Substitutions in a minibinder against the bS18 alanine acetyltransferase

A tyrosine on one of the target's strands lay amid the binding site, touched by two helices of the starting binder. The target was a bacterial [ribosomal protein bS18]-alanine N-acetyltransferase, and the binder was a helical protein of 93 residues. Every structure here was predicted, and every outcome was inferred from those predictions without any measurement.

Target sequence: MLTLHPMKEKDLPQVAAIEASIFSQPWSEKGFLDALHQKAAFYLVAAEEEKILGYCGFYQSFDEADITNVAVRESERGRGMARAMLTELLKEGKNRGVAHFTLEVRVSNAPAIHLYEKLGFTSAGIRKNFYDCPKEDAMIMWRHEALD

Starting binder: SDRETVELAAKGVAVAARYARRTRDPEGYAFALRLLGEQEEARDPKERAKEVLREFIEKRPELFRKMVREIEDEELKREFKELLRKEFGIEVD

Co-folded model of the target and the binder:
Amino acid sequence: MLTLHPMKEKDLPQVAAIEASIFSQPWSEKGFLDALHQKAAFYLVAAEEEKILGYCGFYQSFDEADITNVAVRESERGRGMARAMLTELLKEGKNRGVAHFTLEVRVSNAPAIHLYEKLGFTSAGIRKNFYDCPKEDAMIMWRHEALD
Amino acid sequence: SDRETVELAAKGVAVAARYARRTRDPEGYAFALRLLGEQEEARDPKERAKEVLREFIEKRPELFRKMVREIEDEELKREFKELLRKEFGIEVD
């Protein structure tokens, strides 16, 4: 059974392993630990029992939050996990007073862009040559909370 | 005003966090996130915002310079540079 919970220090070995499987210059467990302890940050993990399947997070400045990359184990992709994590992440941000969420995504990553659009994000511009390996533009996306 | 200084400092530090995350600098990212949290708890927000910027300039001057360059809103960047000149006697290009 899939569960979502706030990231804890005990999750970090598996989080770092997922990070290393995705990025050529991955953060260490120490890097995640230091970020996890910061008041401005919130991180979420998706798990089945004790196995961490993915993670995401944001950092908040007043009523705005930058969502960090959604990471899911390659073997677990296609199960709706990114959508589930992001839905819960947005709920937590709203409870913390976030009114505006932003993120960057490779312009070539159509699946991620479509997911974000379904979650209410819209394109707000391009950051040229934002990514490396390969060099690629980022699409800037924003989601604004309803004022009701 | 107090809100303008606090808001400029917070936005600048948030830009630094984004830059550090993009460039895979976990020490810079944790540093920037710490500064964001400290601003939100301040009893004297304007003076705390100034202290945050002074610590940033002192401890991570290269990240600070990159942050100023990375501010995309040209009016915000100009206001930030004016704050630096007025309150810290610093010119940044």

That tyrosine, target Tyr59, met Ala14, Ala17 and Arg18 from the binder's first helix and Tyr29, Leu33 and Leu36 from its second. Charged pairs lay around this patch. Binder Arg18 formed salt bridges with target Asp66 and Glu104, while binder Arg21, Glu41 and Glu72 paired with target Glu104, Lys39 and Arg127, respectively.

The first variant changed binder proline 26 to glutamate and arginine 34 to lysine, both in the second helix, and predicted binding was much stronger. The proline had rested against target Trp27. Glutamate kept that contact, reached target Gly31, and hydrogen bonded to the backbone and side chain of target Ser28, which a proline ring cannot do. Lys34 only grazed target Gln38, where arginine had made a backbone hydrogen bond. Elsewhere, binder Lys11 gained a salt bridge to target Glu64, binder Leu36 reached target Ser61, and binder Tyr29 lost its hydrogen bond to target Tyr43. The bonds to Ser28 offered a plausible explanation, but neither substitution was tested alone. Both were carried into the working design.

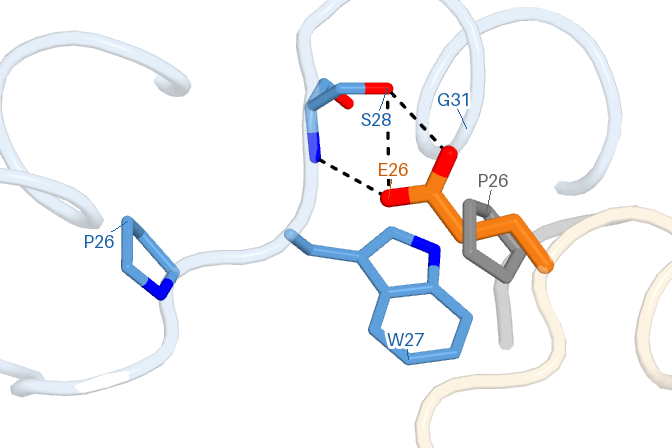
Binder proline 26 to glutamate beside target Pro26, Trp27, Ser28 and Gly31, with the old side chain gray, the new one orange and target residues blue. Only one of the repeated predictions is pictured each time, with dashes for its possible hydrogen bonds; some don't hold up in repeat predictions, and the text doesn't count them.

Changing glutamate 40 to arginine, farther along the second helix, was favored by the calculation. In the working design the glutamate had only brushed target Phe62, whereas arginine made a hydrogen bond to target Gln60. Its longer side chain, tipped with hydrogen bond donors, probably reached a partner that glutamate had left unused. Arg40 joined the working design.

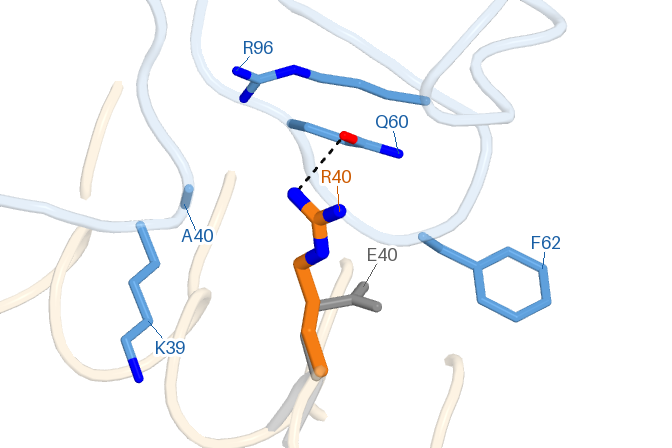
Binder glutamate 40 to arginine, with target Lys39, Ala40, Gln60, Phe62 and Arg96.

In the first helix, glutamate 7 to leucine left predicted binding about the same. Neither side chain held a lasting contact with the target, so trading a charge for a hydrocarbon apparently mattered little. Binder Ala14 gained a backbone hydrogen bond to target Tyr59 without evident benefit, and Glu7 stayed.

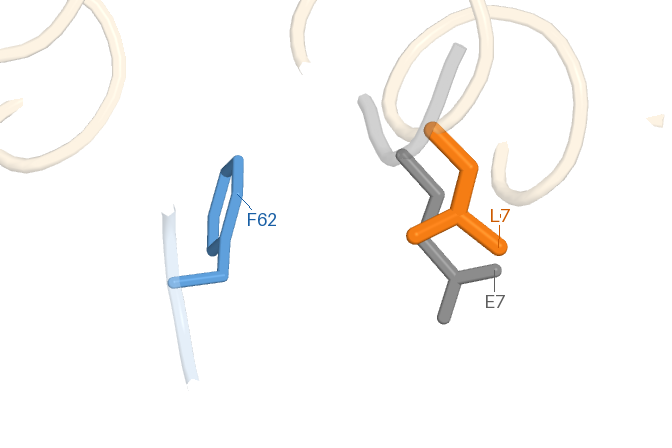
Binder glutamate 7 to leucine, with target Phe62.

Pairing glutamate 7 to leucine with tyrosine 29 to phenylalanine was predicted to be tolerated, with no gain. Leu7 again found no consistent partner, and the phenylalanine in the second helix lay against target Trp27, Ala35 and Tyr59 just as tyrosine had. Binder Leu36 lost touch with target Tyr59. The pair was not adopted.

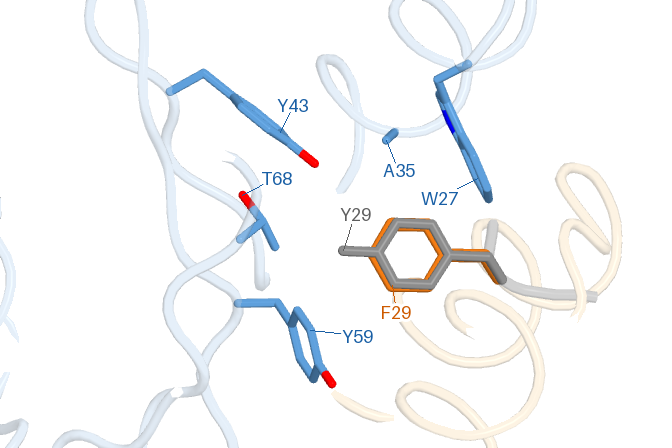
Binder tyrosine 29 to phenylalanine, with target Trp27, Ala35, Tyr43, Tyr59 and Thr68.

Tyrosine 29 to phenylalanine on its own was level with the working design by the score. Removing the hydroxyl preserved the ring's contacts with target Trp27, Ala35 and Tyr59. The hydrogen bond to target Tyr43 had already disappeared in the first variant, so the ring was probably the useful part of this residue. Tyrosine was retained.

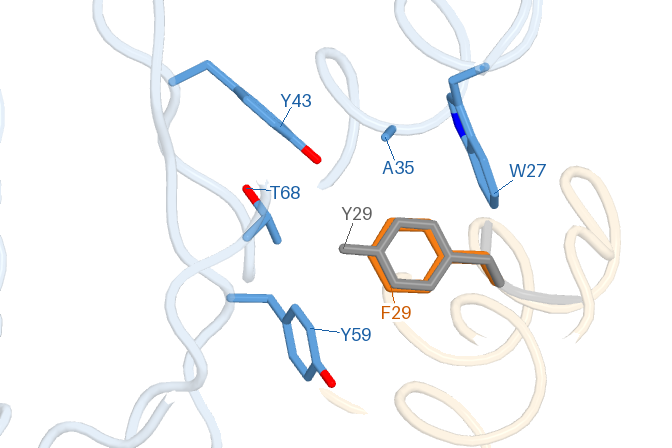
Binder tyrosine 29 to phenylalanine among target residues including Trp27, Tyr43 and Tyr59.

The calculation was indifferent to phenylalanine 56 to leucine, in the binder's third helix. Neither the aromatic ring nor the smaller hydrophobic side chain engaged the target consistently, which likely left the interface with little to respond to. The working design kept Phe56.

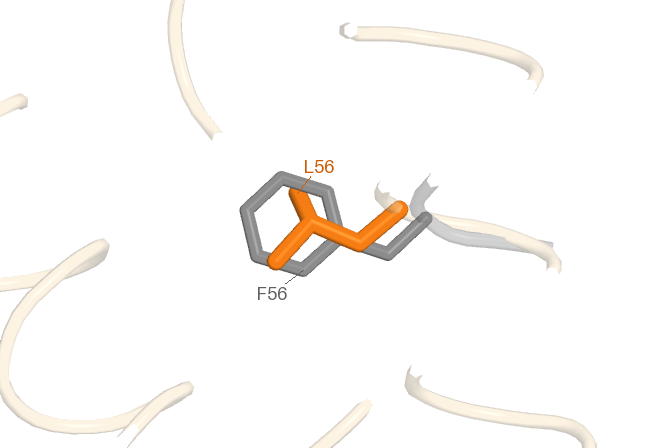
Binder phenylalanine 56 to leucine, with no target residue near enough to be drawn.

Leucine 36 to isoleucine, in the second helix, was expected to bind about as well as the working design. Isoleucine is the same size as leucine but branches closer to the backbone. It preserved the contacts with target Tyr59 and Ser61 and added target Ala40, while binder Ala10 lost its backbone hydrogen bond to Ser61. The site seemed to accept this modest change of shape, but it was not carried forward.

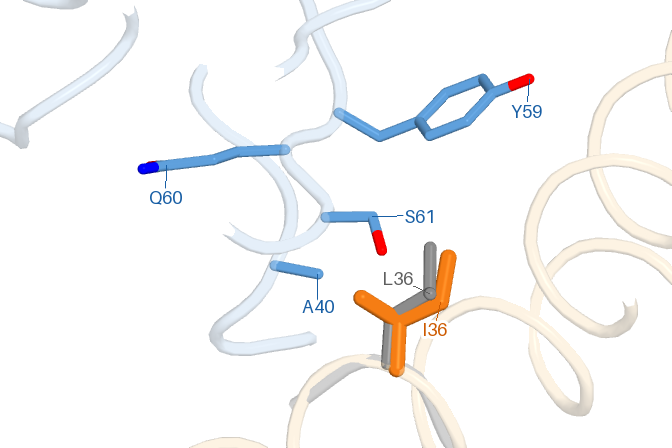
Binder leucine 36 to isoleucine, with target Ala40, Tyr59, Gln60 and Ser61.

Arginine 24 to lysine together with tyrosine 29 to phenylalanine made no clear difference to predicted binding. From the loop between the first two helices, lysine reproduced arginine's hydrogen bond to the backbone of target Gln25 and its contacts with Gln25 and Trp27. Phe29 likewise kept the tyrosine's neighbors. A long, positively charged donor and an aromatic ring each appeared to stand in for their like, and neither was adopted.

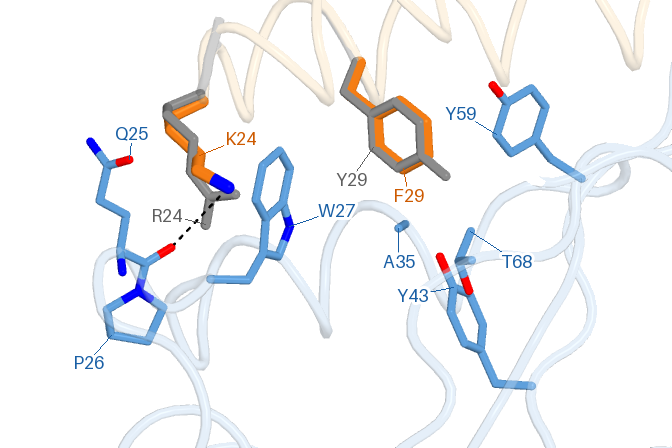
Binder arginine 24 to lysine and tyrosine 29 to phenylalanine, with target residues including Gln25, Trp27, Ala35 and Tyr59.

Alanine 17 to asparagine, in the first helix, was predicted to be severely damaging. Both residues touched target Tyr59, but asparagine put a larger, polar amide where a methyl group had been, and gained no hydrogen bond to the target. Binder Ala10 lost its bond to target Ser61, and binder Glu26 and Ala30 parted from target Trp27 and Asp34, respectively. New contacts, from binder Arg21 to target Trp27 and binder Arg24 to the backbone of target Pro26, did not compensate. Such scattered changes suggested that the helices had shifted to make room.

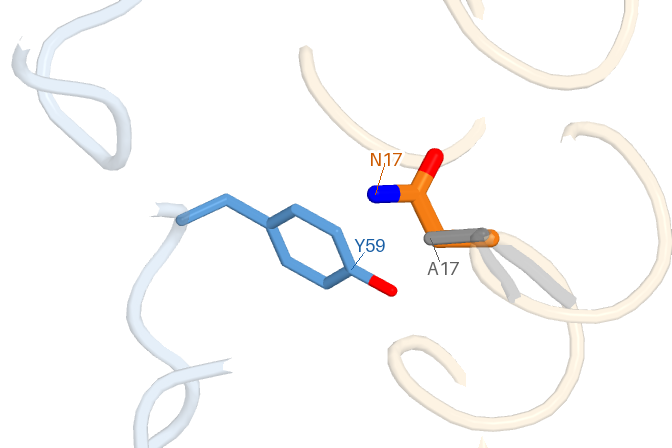
Binder alanine 17 to asparagine, with target Tyr59.

With leucine 33 to methionine, in the second helix, the design was expected to be a much weaker binder. Leucine had sat among target Ala35, Gln38 and Tyr59, and methionine exchanged Ala35 for target Ala41. Binder Lys11 gained a salt bridge to target Asp63, but the bond from binder Ala10 to target Ser61 went, as did the contacts of binder Arg18 with target Arg127 and binder Arg24 with target Trp27. Both side chains are hydrophobic, so leucine's compact, branched shape probably fitted better than a longer, flexible chain. Leu33 remained.

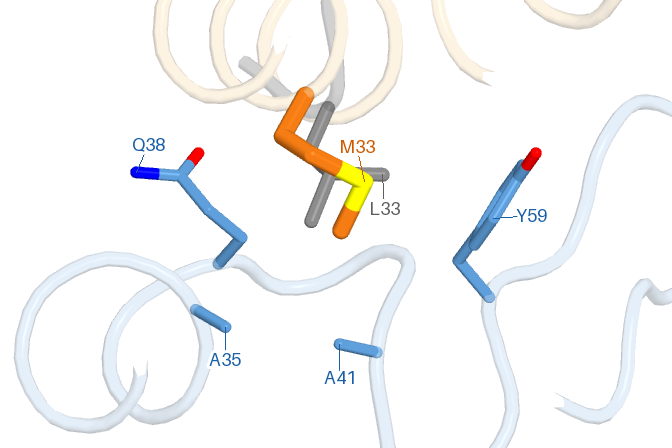
Binder leucine 33 to methionine, with target Ala35, Gln38, Ala41 and Tyr59.

Alanine 14 to proline, in the first helix, came out neutral in the calculation. Alanine had only skimmed target Tyr59 and Ser61, whereas proline leaned on Ser61 and made a backbone hydrogen bond to Tyr59. Binder Pro45 and Lys46 also reached target Phe62. In exchange, binder Ala10 and Leu36 lost their links to Ser61, and binder Lys11 its salt bridge to target Glu64. Proline often strains a helix, but here gains and losses may have canceled. Alanine was kept.

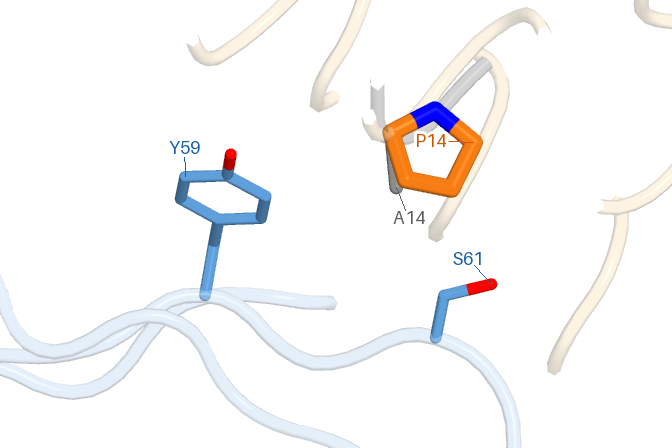
Binder alanine 14 to proline, with target Tyr59 and Ser61.

The variant carrying alanine 30 to histidine, in the second helix, was inferior by the score. Alanine had touched only target Asp34. Histidine also met target Gly31 and Ala35 and hydrogen bonded to the Gly31 backbone. However, binder Tyr29 lost Ala35, binder Arg24 lost target Trp27, and binder Ala10 lost its bond to target Ser61. Target Asp63 paired with binder Lys11 but also came near the like charge of binder Glu7. The larger residue seemed to win its contacts at its neighbors' expense, and it was set aside.

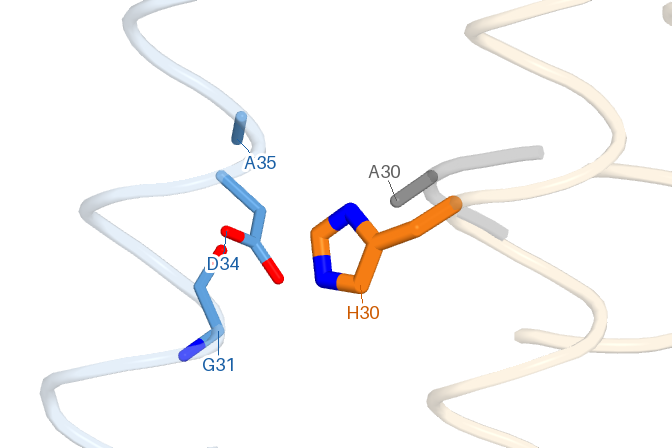
Binder alanine 30 to histidine, with target Gly31, Asp34 and Ala35.

Combining arginine 3 to alanine with tyrosine 29 to lysine was strongly disfavored by the calculation. The binder could no longer be placed reliably on the target, so no new contacts could be read. Arg3, in the first helix, had lacked a regular target partner, while Tyr29 had nestled among target Trp27, Ala35 and Tyr59. Putting a charge in place of that ring was the likelier cause, although the two substitutions were not separated. Both were dropped.

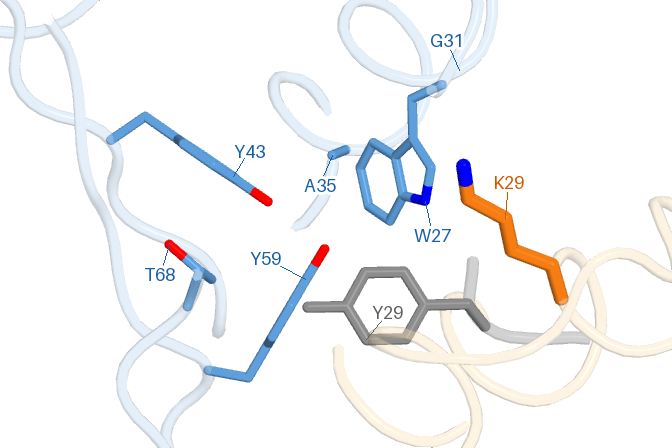
Binder tyrosine 29 to lysine, with target residues including Trp27, Gly31, Ala35 and Tyr59.

Predicted binding was essentially unchanged by tyrosine 29 to phenylalanine plus valine 52 to isoleucine. The ring again held target Trp27, Ala35 and Tyr59, and position 52, in the third helix, made no persistent target contact with either side chain. Binder Arg18 and Leu36 slipped from target Arg127 and Tyr59, respectively, at no apparent cost. The working design stood.

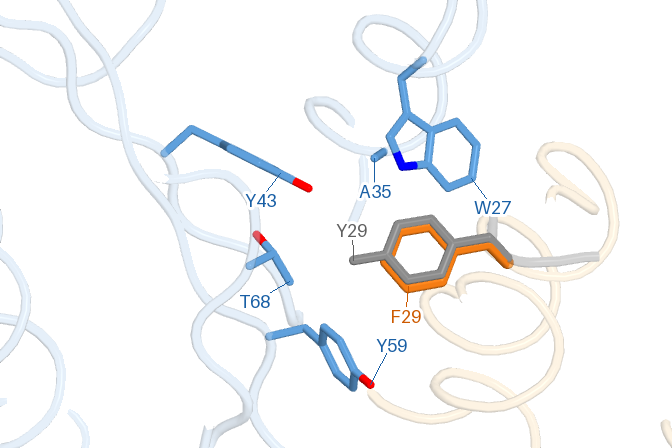
Binder tyrosine 29 to phenylalanine beside target Trp27, Ala35, Tyr43, Tyr59 and Thr68.

Leucine 36 to phenylalanine made predicted binding far weaker. Leucine had lain against target Tyr59 and Ser61, but with phenylalanine the prediction gave no trustworthy bound arrangement, leaving no contacts to explain the loss. Since isoleucine had been tolerated here, the bulky, rigid ring may simply have exceeded the available space.

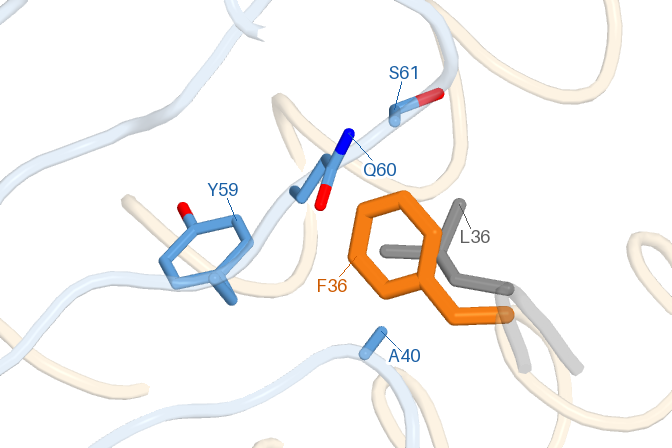
Binder leucine 36 to phenylalanine, with target Ala40, Tyr59, Gln60 and Ser61.

The best design overall carried proline 26 to glutamate, arginine 34 to lysine and glutamate 40 to arginine. It was expected to be a much stronger binder than the starting design, and its interface was predicted with confidence.

Final binder: SDRETVELAAKGVAVAARYARRTRDEEGYAFALKLLGEQREARDPKERAKEVLREFIEKRPELFRKMVREIEDEELKREFKELLRKEFGIEVD

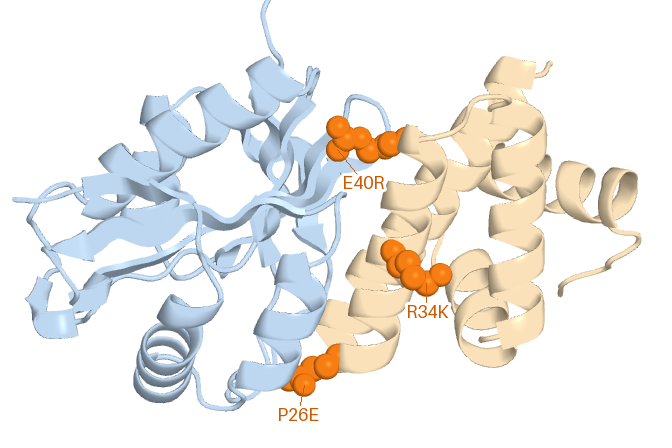
The final complex, with the target pale blue, the binder pale orange and the side chains that differ from the start as orange spheres.

Against this target, the predictions favored a closely fitted, largely nonpolar patch around target Tyr59. On the binder, that meant alanine at 17 and 30, an aromatic ring at 29, leucine at 33, and leucine or isoleucine at 36. At the rim they favored Arg40 as a donor to target Gln60, and Glu26 as an acceptor for target Ser28, though Glu26 was tested only alongside Lys34. Arginine or lysine served at 24. The salt bridges of binder Lys11, Arg18, Arg21, Glu41 and Glu72 were part of the final interface but were never tested by substitution.

The predictions disfavored asparagine at 17, histidine at 30, methionine at 33, phenylalanine at 36 and probably a charge at 29. They were best when side chains in the central patch kept their size and character, and long polar ones at its edge reached hydrogen bond partners on the target.